# Fitting a nanobody to a RepB-like primase domain

How does a binder cover a greasy patch that is bordered by charges of both signs? This site offers nonpolar side chains, with lysine and arginine on one flank and aspartates on another. Covering it means displacing water, and polar groups that lose water need new partners.

The target is a RepB-like DNA primase domain-containing protein from Roseobacteraceae: MIVEYNRSAIECHIKLLTRPWIEDGLSTLLEIRCLQDKGRSKSLYVDPTDADFLDDAITKVCDLNQAGWNAYICVNPMDNTNVGPANDEAIVAAYFVFADADDGEASQQLLASHVQPDFYVQTGTVPTQRLHAYWRIDGIPDLDDWQVMQKRLITKFGSDKAICNPSRVMRLAGTVAYPSKTKEIRGYVPETTLLKEGT

We start from this nanobody: QVQLQESGGGLVQPGGSLRLSCIASGRTRLILAIGWFRQVPGKERTFVSGISWAPGSTYYVNSVKGRFTISRDRAKNTVYLQMNSLKPEDTAVYYCAAARVLDEYDYWGQGTQVTVSS

The two are predicted to dock like this:
């Protein structure tokens, strides 16, 4: 079987994340960050309301992903004047809380919750099911308040050492996830990530 | 950080209706979901219905599906529980509660009594 990206899923993930920004009338940039195994990175900064520019950016991300680059998305909107990789000071608000469920038990715990995610990304199934889940919140401009909420959520899934900073990036759905050498040794394989909407 | 105040309880005949209200105040942007629970004397509180705050997705236990409807008015920071076709077994103290983390309800109202009897 050929493992390849799904452009429709990439577009859907971007739309789900950016829709609340647009509804609130924010003038923001989305960062898509592509990483190569040997430490090279490329970031694309896109106004999500500029349809032609967004389409061109997605094409570039697809080309990089097909060439073996992992692709990530900054979940939170950044200031439209940012000129480098997102840092915490560039983030203007948060519209989601999100969590990694990095093994089968965490994934089952997440799926059993009364409060189901609005959507999730299946980042892999080999060796075990792995999910990134997203819950929509009212936009929170005070990122310290958001971080408290975010930290409690990720602690529920078993790790106090997980990163919860405002500029956190997450796997872009629809792209192929290429494992690092360390993960290959643990049995990970390249997989196309899947987007699933809740309910 | 979040305060909840219930209202709308009372005495009603079987087959009747009541609407409960839960007004949230304080740091309401931090609410992930609001739930209604009920408690019969001598028993633990049990979940009845819930609603996610921002998207408005609803959840019900089977015993109330089709009879109870949860809704919210975000402009008023208020959640409603419309209870129709009430039965004597619905008699309880009803509490609203707010979750900031999945299924962990941190903030509770004082409760409102619902009594269904003829």
């Amino acid at each position: 079987m050929i493992v390849e990206y799904n452009r429709s899923a990439i577009e859907c993930h971007i739309k789900l994340l950016t829709r609340p920004w647009i509804e609130d009338g924010l003038s923001t940039l989305l960062e898509i960050r592509c990483l190569q195994d040997k430490g090279r990175s490329k970031s694309l900064y896109v106004d999500p309301t500029d349809a032609d520019f967004l389409d061109d950016a997605i094409t570039k991300v697809c080309d990089l992903n097909q060439a073996g680059w992992n692709a990530y998305i900054c979940v939170n909107p950044m200031d439209n004047t940012n000129v480098g990789p997102a840092n915490d000071e560039a983030i203007v608000a948060a519209y989601f809380v999100f969590a990694d469920a990095d093994d089968g038990e965490a994934s089952q715990q997440l799926l059993a919750s009364h409060v189901q995610p609005d959507f999730y990304v299946q980042t892999g199934t080999v060796p075990t099911q792995r999910l990134h889940a997203y819950w929509r919140i009212d936009g929170i401009p005070d990122l310290d308040d958001w971080q408290v909420m975010q930290k409690r959520l990720i602690t529920k899934f078993g790790s106090d050492k997980a990163i919860c900073n405002p500029s956190r990036v997450m796997r872009l759905a629809g792209t192929v996830a290429y494992p690092s050498k360390t993960k290959e040794i643990r049995g990970y394989v390249p997989e196309t990530t899947l987007l699933k909407e809740g309910t | 950080q979040v305060q909840l105040q219930e209202s709308g309880g009372g005495l009603v005949q079987p087959g009747g209706s009541l609407r409960l209200s839960c007004i949230a105040s304080g740091r309401t942007r931090l609410i992930l979901a609001i739930g209604w629970f009920r408690q019969v004397p001598g028993k633990e509180r049990t979940f009845v219905s819930g609603i996610s705050w921002a998207p408005g997705s609803t959840y019900y236990v089977n015993s109330v599906k089709g009879r109870f409807t949860i809704s919210r008015d975000r402009a008023k920071n208020t959640v409603y529980l419309q209870m129709n076709s009430l039965k004597p077994e619905d008699t309880a103290v009803y509490y609203c509660a707010a979750a900031r983390v999945l299924d962990e309800y941190d903030y509770w109202g004082q409760g409102t009594q619902v009594t269904v009897s003829s």

All the structures and binding effects we discuss are computed, and none is measured. Residues are numbered sequentially along each chain, without an antibody numbering scheme. Every change is made in the binder, on the best design so far, which we call the template.

## Trial 1: I31V

We begin in CDR1, shortening I31, which has no lasting contact with the target. Predicted affinity is essentially unchanged, and the template stays. Valine makes no steady contact either, which probably explains the indifference, although binder Y59 now reaches target Q116.

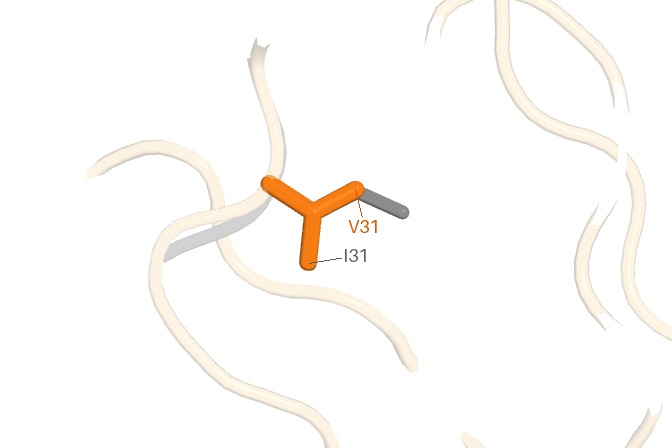
I31V, with no target residue near enough to draw; in close-ups, old side chains are gray, new ones orange and target residues blue. Here and below, any dashes link polar atoms that lie close in one sampled model; the text follows the consensus of the predictions, so the two can differ.

## Trial 2: V101S + D103G

In CDR3, V101 rests against target R152, while D103 touches target S113 and H114 and hydrogen-bonds to the backbone of H114 and V115. The pair comes out behind in the prediction. The variant cannot be placed reliably, and we cannot divide the cost between the changes.

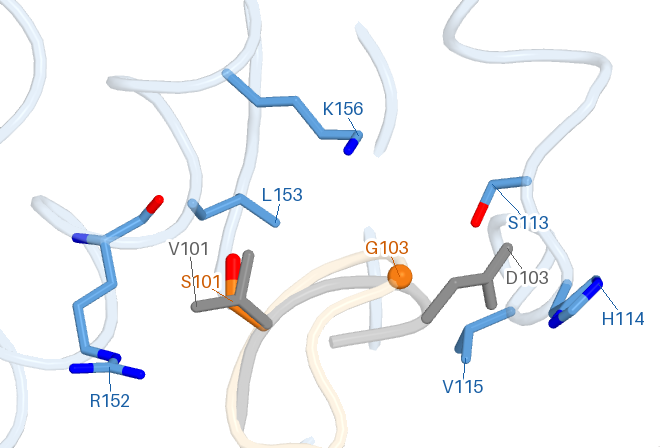
V101S + D103G near target S113, H114, V115 and R152.

## Trial 3: L30I + E104K

L30 lies against target D145 and M149, and E104 forms salt bridges with target R152 and K156. The calculation disfavors this combination and finds no dependable pose. Putting lysine opposite positive charges is a plausible cause, but the reshaped side chain at 30 may contribute too.

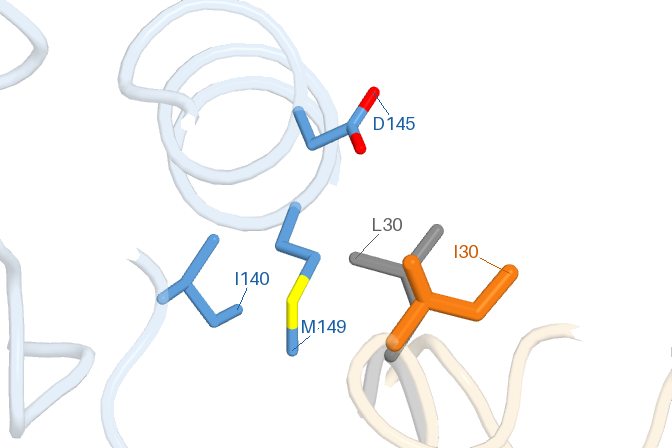
L30I beside target I140, D145 and M149.

## Trial 4: L102F

L102 nestles among target S113, V115, W135, L153, K156 and F157, and its backbone hydrogen-bonds to K156. With phenylalanine, predicted affinity is far lower. No trustworthy pose emerges, but we can infer that a rigid ring may fit this largely nonpolar pocket poorly.

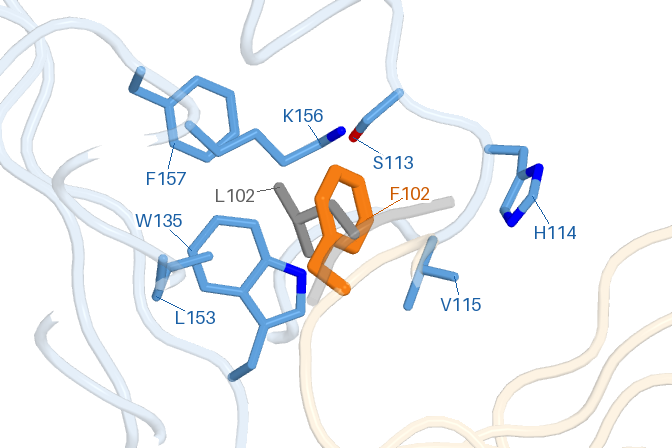
L102F among target V115, W135, L153, K156 and F157.

## Trial 5: D103G

Now we remove only the aspartate side chain that meets the target loop from S113 to V115. This is a much poorer predicted binder, with an uncertain placement. So D103G is costly even without V101S, perhaps because it removes a charged group and loosens CDR3.

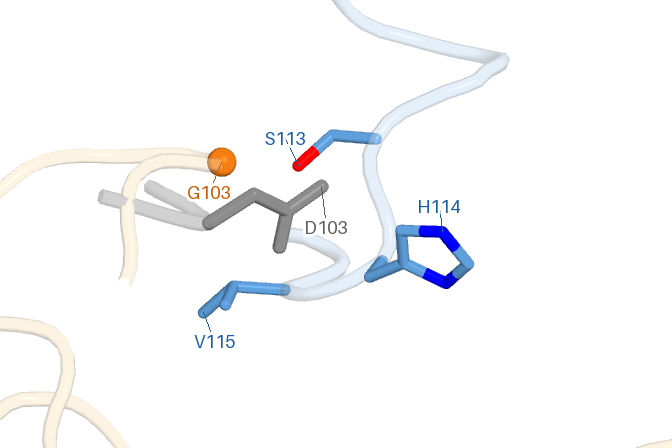
D103G beside target S113, H114 and V115.

## Trial 6: L102G

Here the leucine lying against target W135, L153 and F157 loses its side chain. The variant falls behind in the prediction, so the starting design remains the template. Its pose is unreliable, but glycine presumably leaves the pocket unfilled.

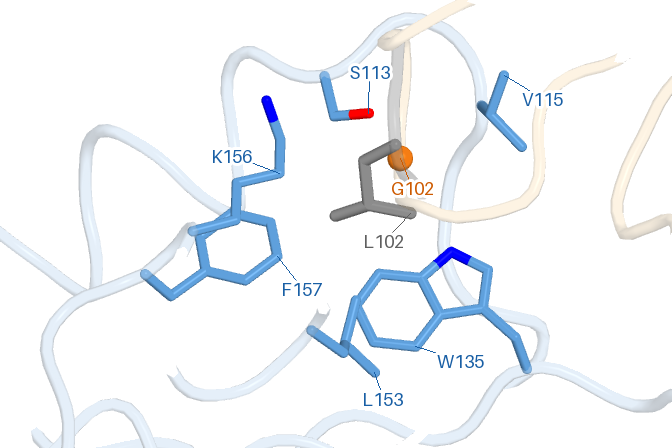
L102G with target V115, W135, L153 and F157.

## Trial 7: R27K + L30T

In CDR1, R27 makes a salt bridge with target D145, and L30 touches D145 and M149. The calculation favors the pair, which becomes the template.

K27 keeps the salt bridge and also lies against D145, while T30 keeps leucine's partners. Elsewhere, binder L102 loses its contact with target V115 and its backbone hydrogen bond to K156. A small polar threonine may suit an acidic neighbor better than leucine does, but neither change is tested alone.

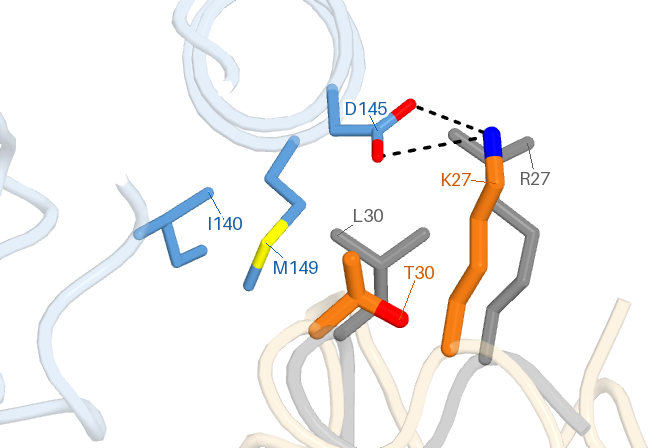
R27K + L30T near target I140, D145 and M149.

## Trial 8: A54S

We add a hydroxyl to A54, a CDR2 residue touching target R136 and I137. Predicted affinity drops. Serine keeps I137 but loses R136, and binder L32 leaves target V115, although CDR3 gains some contacts. The hydroxyl may be giving up water without finding a partner.

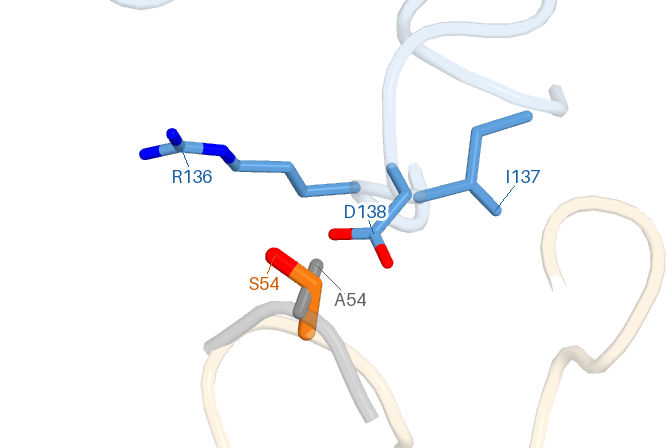
A54S beside target R136, I137 and D138.

## Trial 9: V101S + D103N

In the current template, V101 contacts target R152 and L153, while D103 touches H114 and hydrogen-bonds to the backbone of H114 and V115. The result is a poorer predicted binder.

S101 only grazes the target helix. N103 still hydrogen-bonds to H114, but no longer to V115. Reduced packing, lost charge or both could outweigh the contacts gained by binder P55 and L102.

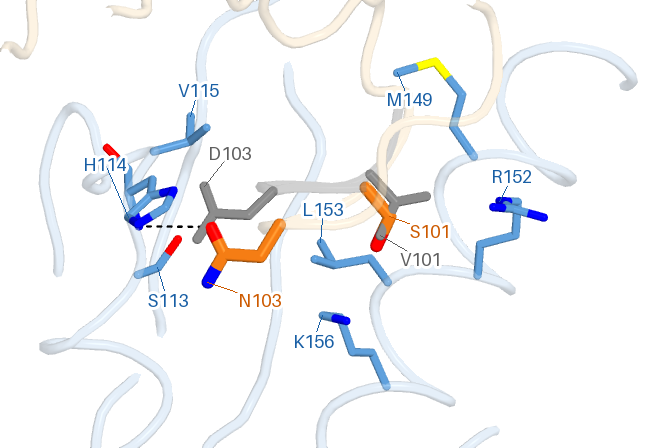
V101S + D103N with target H114, V115, R152 and L153.

## Trial 10: A33W

A33, in CDR1, only brushes target V115, and we replace it with the largest side chain. Tryptophan comes out ahead in the prediction and joins K27 and T30 in the template.

W33 lies against both H114 and V115, so the broad ring probably covers surface that alanine cannot reach. Binder R100 gains contact with target M149, and L102 regains V115. The design comes out ahead even though L32 leaves V115 and D103 loses its hydrogen bonds to the target backbone.

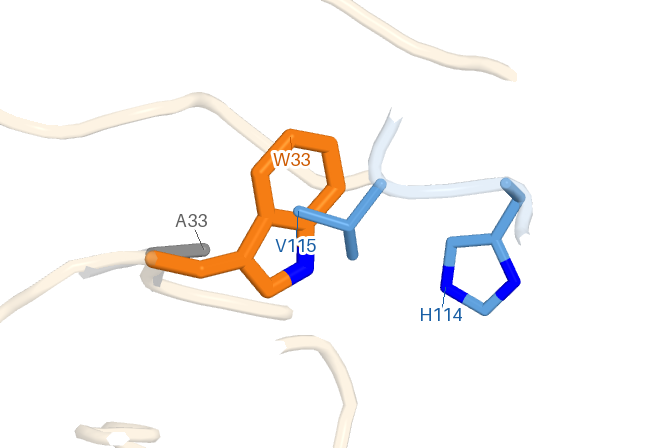
A33W beside target H114 and V115.

## Trial 11: D103Y

D103 now simply rests against target H114, and we put a tyrosine there. The calculation strongly disfavors it and gives no reliable pose. Both the added bulk and the missing negative charge are possible reasons.

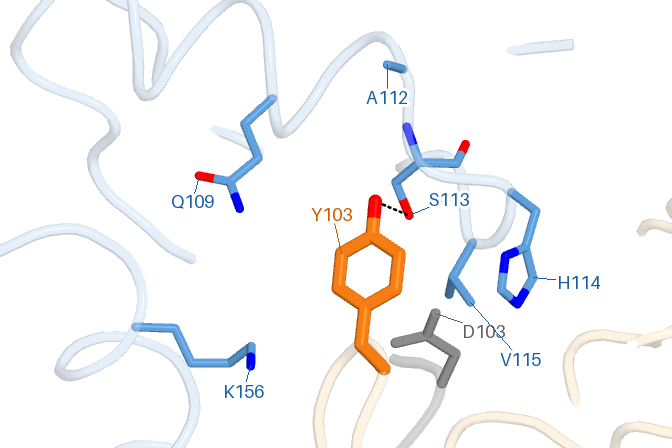
D103Y near target S113, H114, V115 and K156.

## Trial 12: R29E + L102V

R29 touches target D138 and hydrogen-bonds to the backbone of G139, while L102 fills the pocket. Together, the changes lower predicted affinity.

E29 loses that hydrogen bond and sits against I140, near the like charge of D145. V102 stays in the pocket but no longer reaches F157. Binder T30 and W33 also lose contact with target D145 and H114, respectively. Charge repulsion and incomplete filling are both plausible, and this trial cannot separate them.

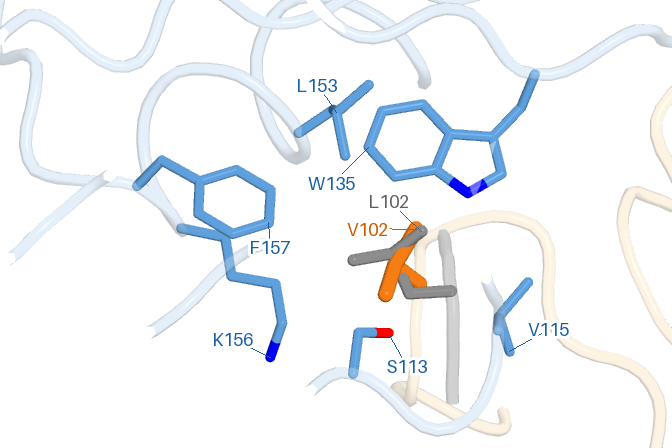
L102V among target V115, W135, L153 and F157.

## Trial 13: K27N

Asparagine replaces the lysine that leans on target D145 and forms a salt bridge with it. The prediction comes out about level, and the template keeps K27. N27 hydrogen-bonds to D145, suggesting that a neutral donor can serve here about as well as a positive charge.

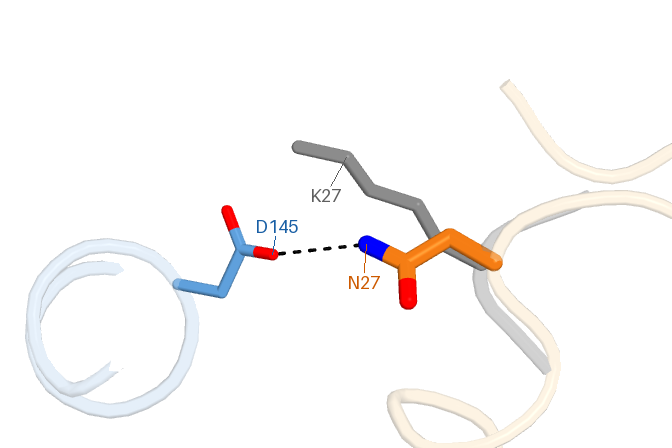
K27N beside target D145.

## Trial 14: D103N

This time the aspartate against target H114 becomes an amide, with no accompanying change. Predicted affinity falls sharply. N103 makes only glancing contact with S113, H114 and V115.

Asparagine is nearly the same size, so the charge looks important, which also fits the glycine and tyrosine results. The template shows no salt bridge from D103, however, so its contacts do not fully explain the effect.

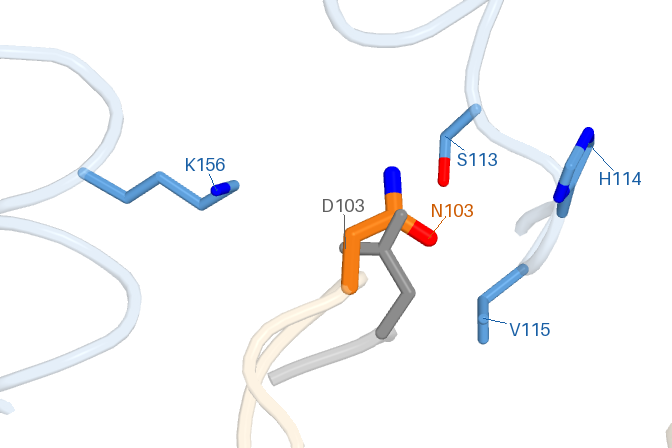
D103N with target S113, H114, V115 and K156.

## Trial 15: Y59G + L102G

We strip the side chains from Y59, a CDR2 residue against target H114, and from L102 in the pocket. This design finishes far behind in the prediction.

G59 has no steady contact, and G102 merely skims V115. Binder W33 loses target H114 and R100 loses M149, although L32 returns to V115. The empty pocket probably contributes, but the share due to Y59G is unknown.

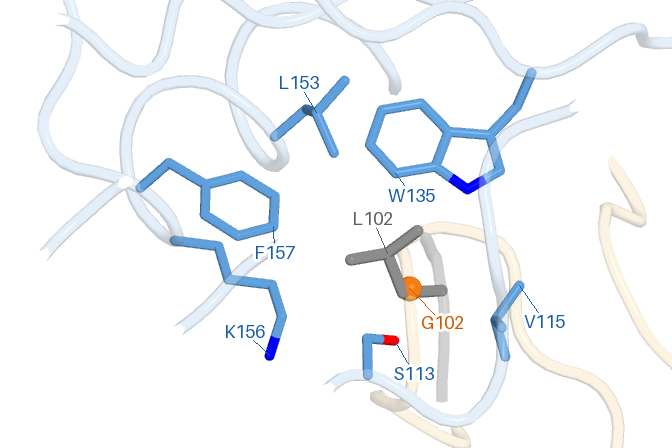
L102G near target V115, W135, L153 and F157.

## Trial 16: L102D + D103Y

Aspartate replaces the leucine among target V115, W135, L153, K156 and F157, and tyrosine replaces the aspartate against H114. We get a far poorer predicted binder, with no dependable pose. Burying a carboxylate in a nonpolar pocket is likely costly, but D103Y alone already causes a large predicted loss.

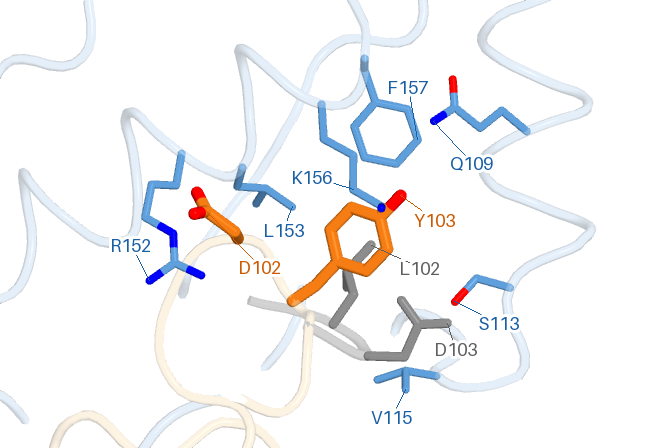
L102D + D103Y, laid onto the template's pose, with target V115, L153, K156 and F157.

## What this target wants

The best design comes from trial 10 and carries R27K + L30T + A33W: QVQLQESGGGLVQPGGSLRLSCIASGKTRTILWIGWFRQVPGKERTFVSGISWAPGSTYYVNSVKGRFTISRDRAKNTVYLQMNSLKPEDTAVYYCAAARVLDEYDYWGQGTQVTVSS

It is a far better predicted binder than the starting nanobody, and its modelled interface is moderately confident.

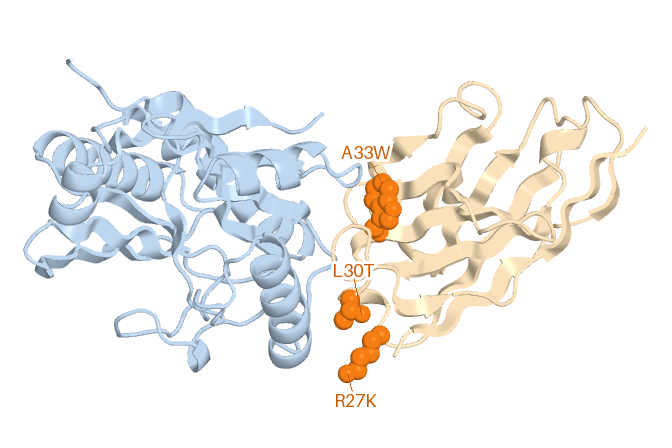
The final complex, with the target pale blue, the binder pale orange and side chains that differ from the start as orange spheres.

The predictions favor a CDR3 anchored by leucine at 102, filling the pocket of target V115, W135, L153, K156 and F157, with aspartate beside it at 103. They also favor tryptophan at 33, over target H114 and V115, and alanine rather than serine at 54.

Near target D145, lysine and asparagine do about equally well at 27, and threonine at 30 is favored in combination with the lysine. The model also pairs binder E104 and D106 with the basic helix around target R152, and binder R29 and R74 with the loop around D138, though none of these is tested alone.

The calculations argue most clearly against phenylalanine or glycine at 102 and against giving up the aspartate at 103. More tentatively, because the evidence comes from paired changes, they discourage charge reversal at 29 or 104 and trimming V101 or Y59.